# Reading a minibinder's interface with ThiS, mutation by mutation

The binder studied here covers a face of ThiS, a bacterial sulfur carrier protein, made of short strands, neighboring loops, the start of a helix and the glycine-rich C-terminal tail. This surface mixes hydrophobic and charged side chains. All structures and binding outcomes below are a model's predictions, not measurements.

Target sequence: MRIQLNGEPRDIPEGRTLLQLLDELELAAGRVAVEHNREVIRRANLGEIALESGDVVELIHFVGGG

Starting binder, a helical protein of 88 residues: MPKLYDVPEKLRKIVKEILSYAKKKLGKEYIEIYEKLEKLLIKYALKEGENFIRTAIGIVIELTQEQEEGSEEDKALLEIHKFVRSLQ

Structure prediction before any mutation:
Amino acid sequence: MRIQLNGEPRDIPEGRTLLQLLDELELAAGRVAVEHNREVIRRANLGEIALESGDVVELIHFVGGG
Amino acid sequence: MPKLYDVPEKLRKIVKEILSYAKKKLGKEYIEIYEKLEKLLIKYALKEGENFIRTAIGIVIELTQEQEEGSEEDKALLEIHKFVRSLQ
């Protein structure tokens, strides 16, 4: 299936969750802010959100510290 | 301590709009959350990142992770997120 990831199309296997997507990208859930279809997704819920074709996902990595 | 007037003029207006909306939604009861938001927004506005609005969205989302889901402060932060997302 095809999603929009940070504004670019990406093909992913059917049945992936947001948590599995982060794992595939080698991104720790604690280091990114996640929007799914313009909604905030809490880290605890990432494994419960199944991706569908046409979904819009934003992964926002801001550098804490300093 | 960096202050709002230290922020470049273009970003200063955006930061002020976010903080004004946030103050309305959080009120006095959640002043600590408001002050944390203010500090982070100023900090990242001064860092000259490529996309401040996207950074601001990320900051608000991170603050939601610190609150209990469904709490009054969580609901306020979700409204603030929608407001920030509506900015260019």

Each variant is built on the best design so far, called the reference, and compared with it. Mutations always refer to the binder.

## 1. R85Y

The binder's Arg85, in helix 4, forms a salt bridge with target Glu35 while lying near the like-charged target Arg38. Replacing it with tyrosine is predicted to destabilize the complex severely, and no reliable binding arrangement emerges. Losing the positive partner for Glu35 probably outweighs any relief from repulsion, though the bulky ring may also fit poorly.

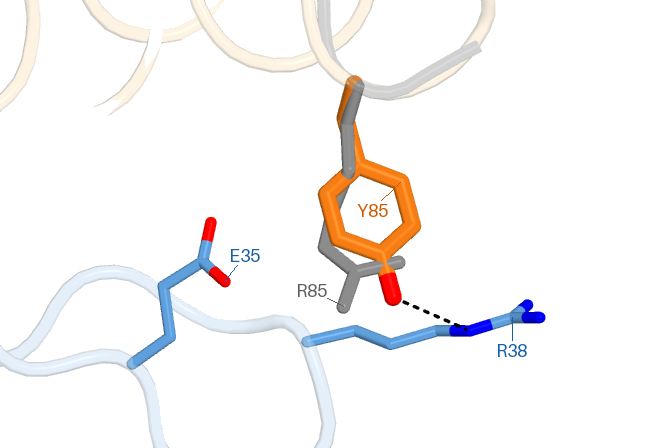
R85Y beside target Glu35 and Arg38, with the old side chain in gray, the new one in orange and target residues in blue. Here and below, any dashes link polar atoms that lie close in one sampled model; the text goes by what most predictions agree on, which may be fewer bonds.

## 2. E69K + L78F

The binder's loop residue Glu69 rests against target Arg42, and its Leu78, in helix 4, against target Val40. With lysine and phenylalanine in their places, predicted affinity falls sharply. The model cannot place the binder with any certainty. Lysine could repel Arg42 and phenylalanine could crowd Val40, but the two effects cannot be separated.

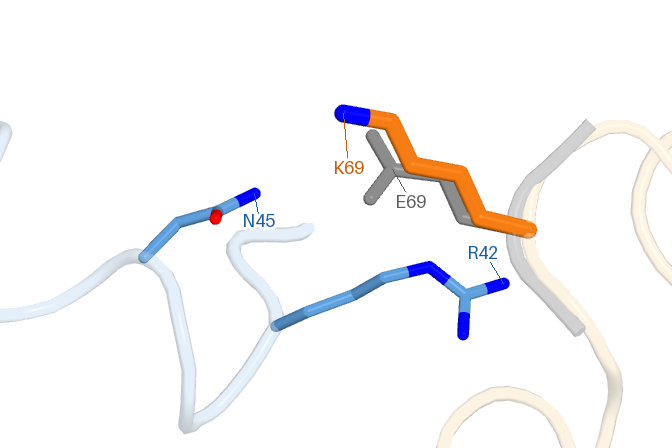
E69K with target Arg42 and Asn45.

## 3. H81E

In binder helix 4, His81 hydrogen-bonds to target Glu35 and touches target Val40. The glutamate variant scores far below the reference, leaving no trustworthy geometry to inspect. A likely cause is that a hydrogen-bond partner of Glu35 has become a second carboxylate, which would repel it.

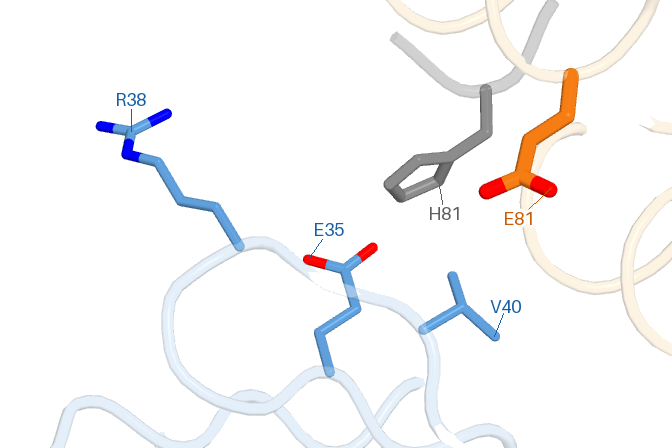
H81E with target Glu35, Arg38 and Val40.

## 4. Y44N

Tyr44, in binder helix 2, lies against target Phe62 and Val63 and hydrogen-bonds to the backbone of Val63 and Gly64. Asparagine here is predicted to stabilize the complex greatly, and this variant becomes the reference.

Asn44 keeps both the contact and the backbone bond with Val63. The binder's Lys43 and Lys47 now reach Val63 too, and its Leu40 meets target Gly64. The smaller side chain seems to let the tail settle along the helix while still offering its backbone a polar partner.

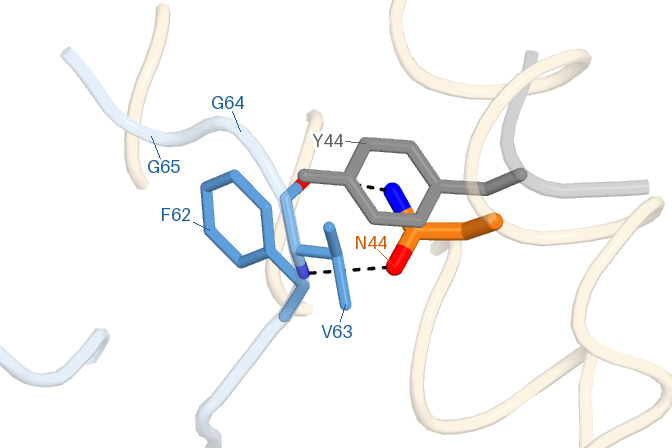
Y44N with target Phe62, Val63, Gly64 and Gly65.

## 5. K43R + R54L

The binder's Lys43 touches target Val63. Its Arg54, in helix 3, forms a salt bridge with target Glu58, hydrogen-bonds to target Asn6 and the Leu59 backbone, and leans on target Ile60. After mutation to arginine and leucine, respectively, predicted affinity is essentially unchanged, so the reference stays.

The binder's new Arg43 still touches Val63, while Leu54 makes only nonpolar contact with Glu58 and Ile60. The polar network at position 54 appears dispensable, unless one mutation offsets the other.

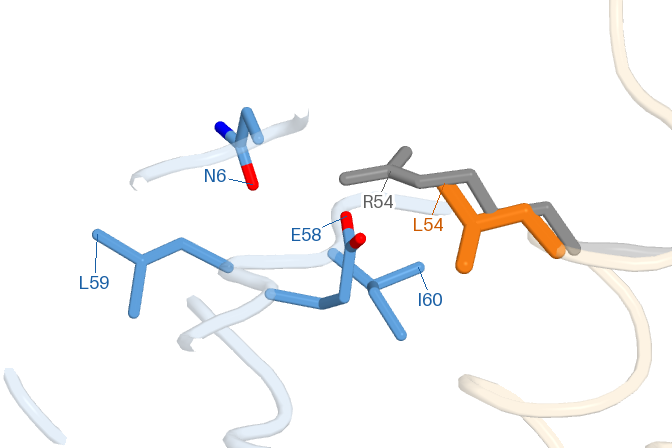
R54L with target Asn6, Glu58, Leu59 and Ile60.

## 6. K43I + I61Q

Here isoleucine replaces the binder's Lys43, next to target Val63, and glutamine replaces Ile61, which sits in helix 3 against target Ala33, Glu35 and Val40. Predicted affinity decreases steeply, and no dependable docking results. Burying a polar amide against Ala33 and Val40 could be costly, although the branched residue at position 43 may contribute.

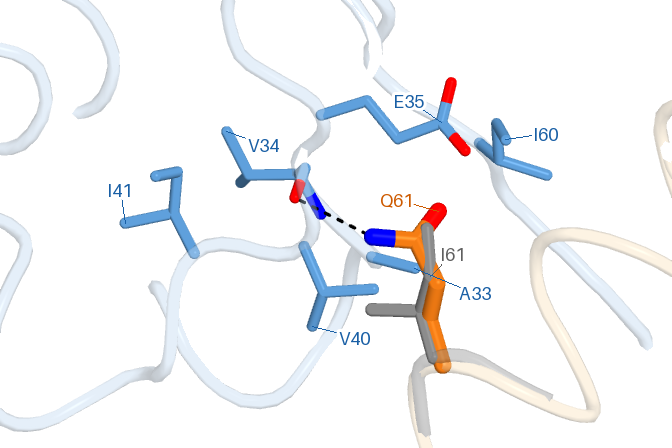
I61Q with target Ala33, Val34, Glu35, Val40, Ile41 and Ile60.

## 7. E62P + E69D

The binder's Glu62, in helix 3, forms a salt bridge with target Arg43 and touches target Phe62. Its Glu69 pairs with target Arg42 in the current reference. Introducing proline and aspartate is predicted to destabilize the complex strongly, leaving the binder's position unresolved. Proline removes a charge and tends to distort helices, making it the likelier cause, but the shorter aspartate is not tested alone.

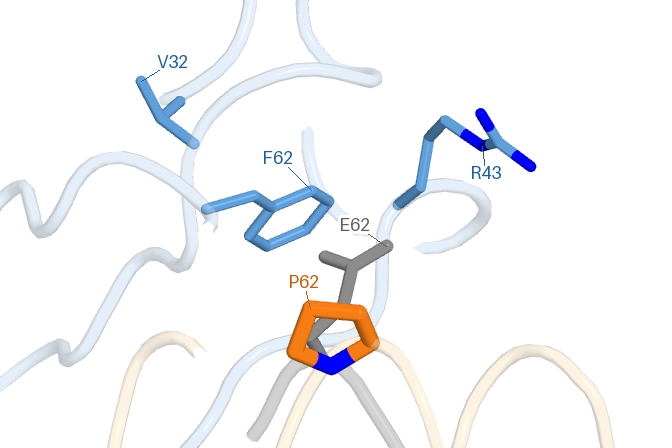
E62P with target Val32, Arg43 and Phe62.

## 8. I59K + D74E

Ile59, in binder helix 3, contacts target Phe62, and Asp74, in helix 4, forms a salt bridge with target Arg42. The variant with lysine and glutamate at these sites scores far below the reference.

Glu74 keeps the salt bridge, but Lys59 trades contact with the Phe62 side chain for a hydrogen bond to its backbone. The binder's Leu40 and Lys43 also lose the target's tail. This pattern suggests that lysine suits the hydrophobic site poorly.

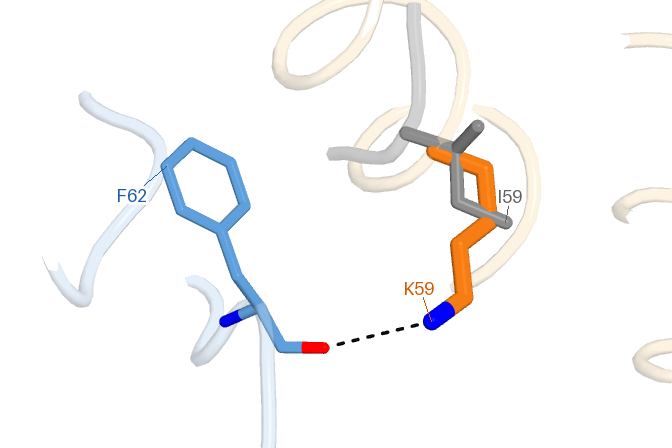
I59K with target Phe62.

## 9. I59V

Valine shortens the binder's Ile59, the neighbor of target Phe62, by one carbon. The variant scores about level with the reference and is not carried forward. Val59 still touches Phe62, although the binder's Leu40 no longer does. A slightly smaller branched hydrophobic residue seems sufficient.

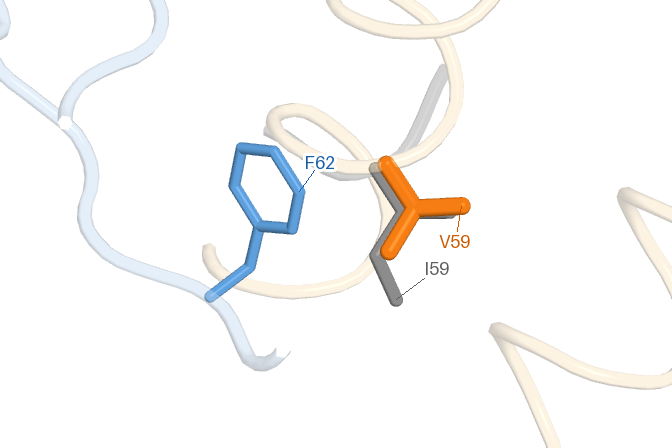
I59V with target Phe62.

## 10. I59L + E69R

Leucine replaces the binder's Ile59 beside target Phe62, and arginine replaces Glu69, a salt-bridge partner of target Arg42. Predicted affinity falls a long way.

Leu59 retains its contact, but Arg69 puts a positive charge near Arg42. The binder's Gln67 loses its backbone hydrogen bond to that arginine, and its Thr64 and Leu40 separate from target Val40 and Phe62, respectively. Repulsion is a plausible cause, consistent with the E69K variant, though neither charge reversal is isolated.

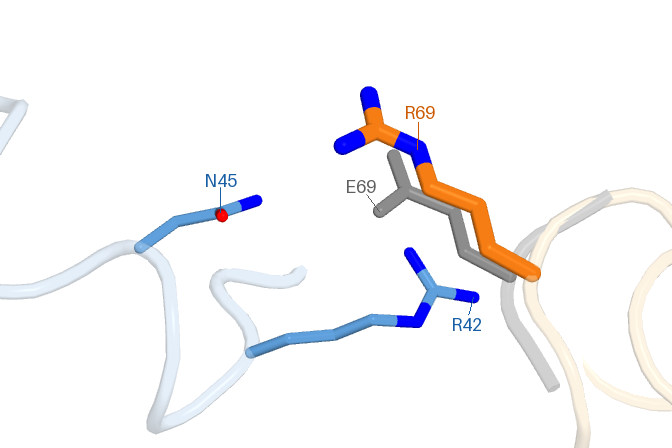
E69R with target Arg42 and Asn45.

## 11. L40P + E62A

The binder's Leu40, in helix 2, touches target Phe62 and Gly64, while its Glu62 pairs with target Arg43 and also meets Phe62. Proline and alanine at these positions are predicted to destabilize the complex substantially.

Ala62 still reaches Phe62 but cannot form the salt bridge. Pro40 makes no lasting contact, and the binder's Lys43 and Asn44 release target Val63. A disturbed helix 2 and the lost charge pair could both matter.

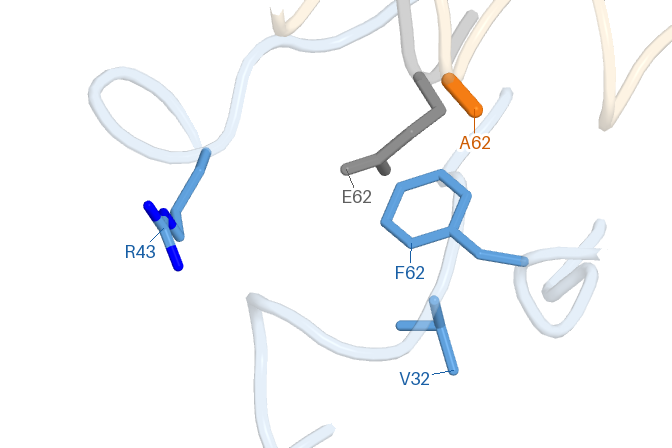
E62A with target Val32, Arg43 and Phe62.

## 12. M1S + I57V

The binder's N-terminal Met1 has no persistent contact with ThiS, whereas Ile57, in helix 3, rests on target Ile60. With serine and valine in their places, predicted affinity increases, and both mutations enter the reference.

Ser1 also stays clear of the target, and Val57 still meets Ile60. The contacts do not explain the gain or show which mutation supplies it.

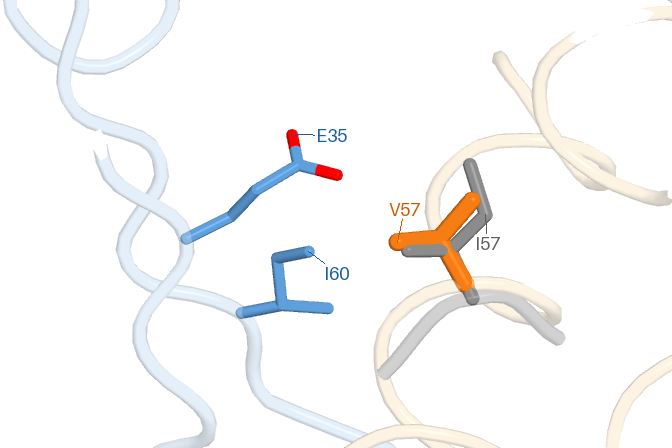
I57V with target Glu35 and Ile60.

## 13. N44V + E62W

The binder's Asn44 touches target Phe62 and Val63 and hydrogen-bonds to the Val63 backbone, while its Glu62 pairs with target Arg43. Changing them to valine and tryptophan produces a large decrease in predicted affinity.

Trp62 spreads over target Gly30, Arg31 and Phe62 but gives up the salt bridge. Val44 disengages, and the binder's Leu40 and Lys43 lose the tail as well. The added aromatic surface apparently cannot make up for the polar interactions lost at the two sites.

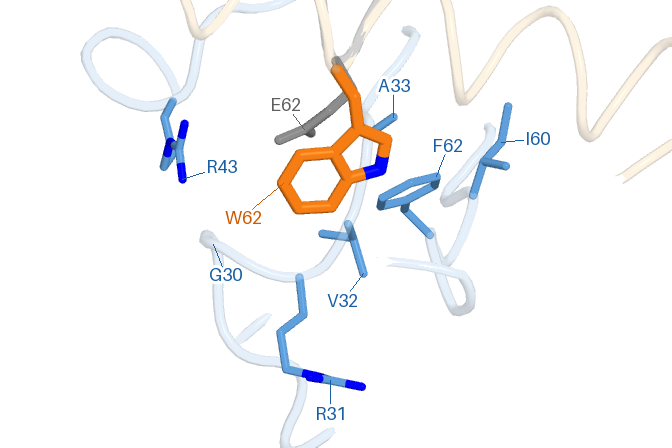
E62W with target Gly30, Arg31, Arg43, Phe62 and nearby residues.

## 14. K43V + I61G

Valine replaces the binder's Lys43 beside target Val63, and glycine removes the Ile61 side chain from target Ala33, Glu35 and Val40. The variant scores far below the reference.

Val43 maintains its contact, but Gly61 only grazes Val40. Although the binder's Gln65 gains a backbone hydrogen bond to target Arg42, its Val57 and Leu78 lose target Ile60 and Val40. A cavity and a more flexible helix are likely causes. As with I61Q, however, position 43 changes too.

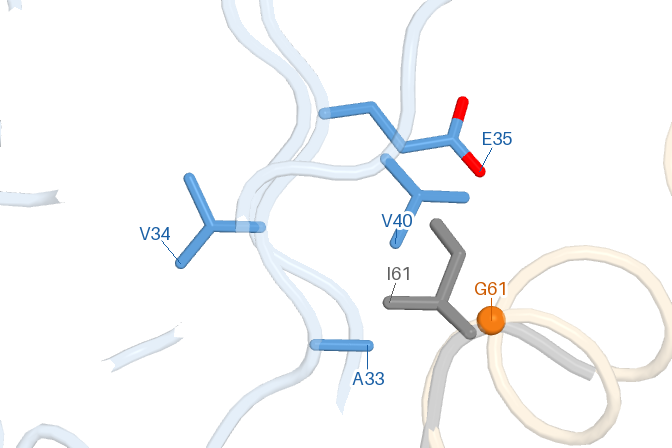
I61G with target Ala33, Val34, Glu35 and Val40.

## 15. I59H + D74F

Histidine replaces the binder's Ile59 next to target Phe62, and phenylalanine replaces Asp74, which pairs with target Arg42. Predicted affinity falls.

Both rings touch those same target residues, but the salt bridge at position 74 is gone, and the binder's Leu40 and Lys43 detach from the tail. The same detachment accompanies I59K, hinting that polar residues at position 59 unsettle this region. The missing charge may add to the loss.

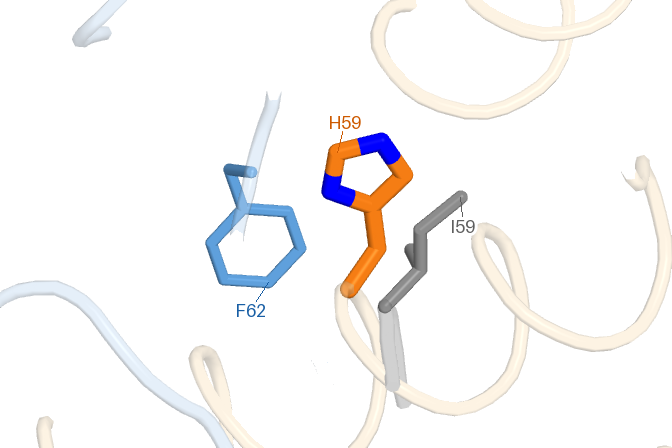
I59H with target Phe62.

## 16. R85K

Lysine keeps the charge of the binder's Arg85, which pairs with target Glu35 and lies against target Arg38. The mutation is predicted to destabilize the complex, though less than tyrosine does.

Lys85 preserves the salt bridge but no longer touches Arg38. Elsewhere, the binder's Thr55 gains target Phe62 and its Thr64 loses target Val40. Charge alone seems insufficient, and arginine's reach and flat guanidinium group may fit this site better.

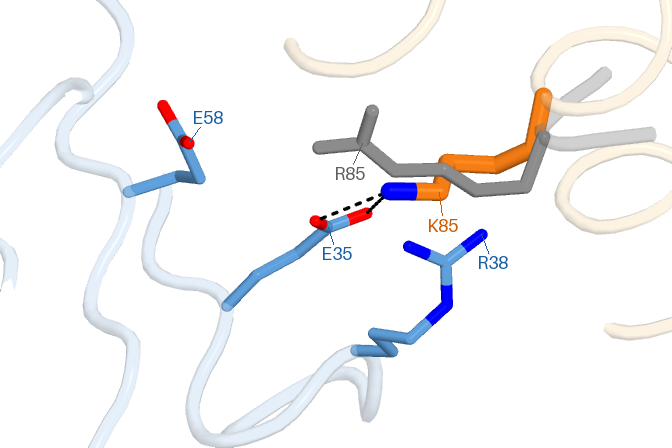
R85K with target Glu35, Arg38 and Glu58.

## 17. E48D + D74E

The binder's loop residue Glu48 makes no sustained contact with ThiS, and its Asp74 pairs with target Arg42. When the two exchange acid types, predicted affinity rises, and the variant becomes the reference.

Asp48 stays off the target, and Glu74 keeps the salt bridge. The binder's Gln65 gains a backbone hydrogen bond to Arg42 and now bonds to the side chain of target Arg43 instead of its backbone. The longer acid may ease this adjustment, but neither mutation can be credited alone. The result also suggests that I59K caused the loss in variant 8.

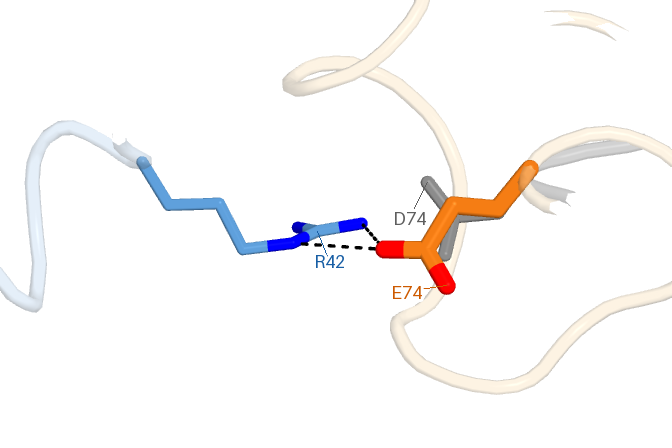
D74E with target Arg42.

## What ThiS wants from a binder

The best design overall carries M1S + Y44N + E48D + I57V + D74E. It scores far above the starting binder, and its interface is modelled with confidence.

Final binder: SPKLYDVPEKLRKIVKEILSYAKKKLGKEYIEIYEKLEKLLIKNALKDGENFIRTAVGIVIELTQEQEEGSEEEKALLEIHKFVRSLQ

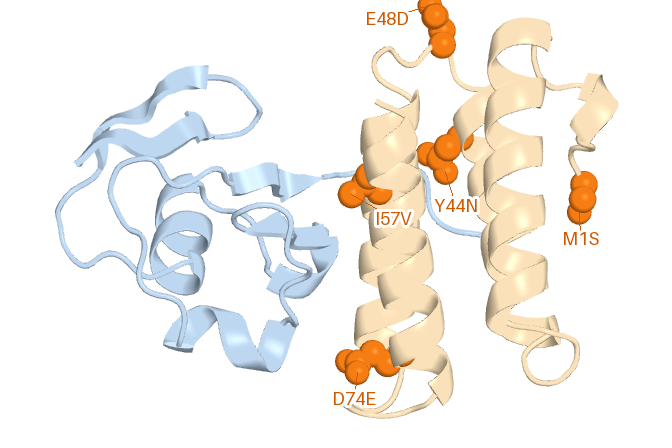
The whole final complex, with the target in pale blue, the binder in pale orange and side chains that differ from the start as orange spheres.

The predictions favor a binder that holds the target's tail along helix 2. Asparagine at binder position 44, the one isolated improvement, bonds to the backbone of target Val63, with the binder's Leu40, Lys43 and Lys47 alongside.

They also favor moderately sized hydrophobic binder residues over the strands and adjoining loops: isoleucine or valine at 59 for target Phe62, valine at 57 for Ile60, isoleucine at 61 for Ala33 and Val40, and leucine at 78 for Val40. Binder position 54 appears more tolerant.

Around these contacts, the preferred charges complement the target's. Glutamates at binder positions 69 and 74 face target Arg42, and another at 62 faces Arg43. The binder's His81 and Arg85 serve target Glu35, with arginine preferred even over lysine.

The changes to avoid are an acid facing Glu35, positive charge beside Arg42, proline in the contact helices, and polar residues or cavities at binder positions 59 and 61. The evidence is firmest at positions 44, 81 and 85, where single mutations shift predicted affinity, while most other preferences are inferred from pairs.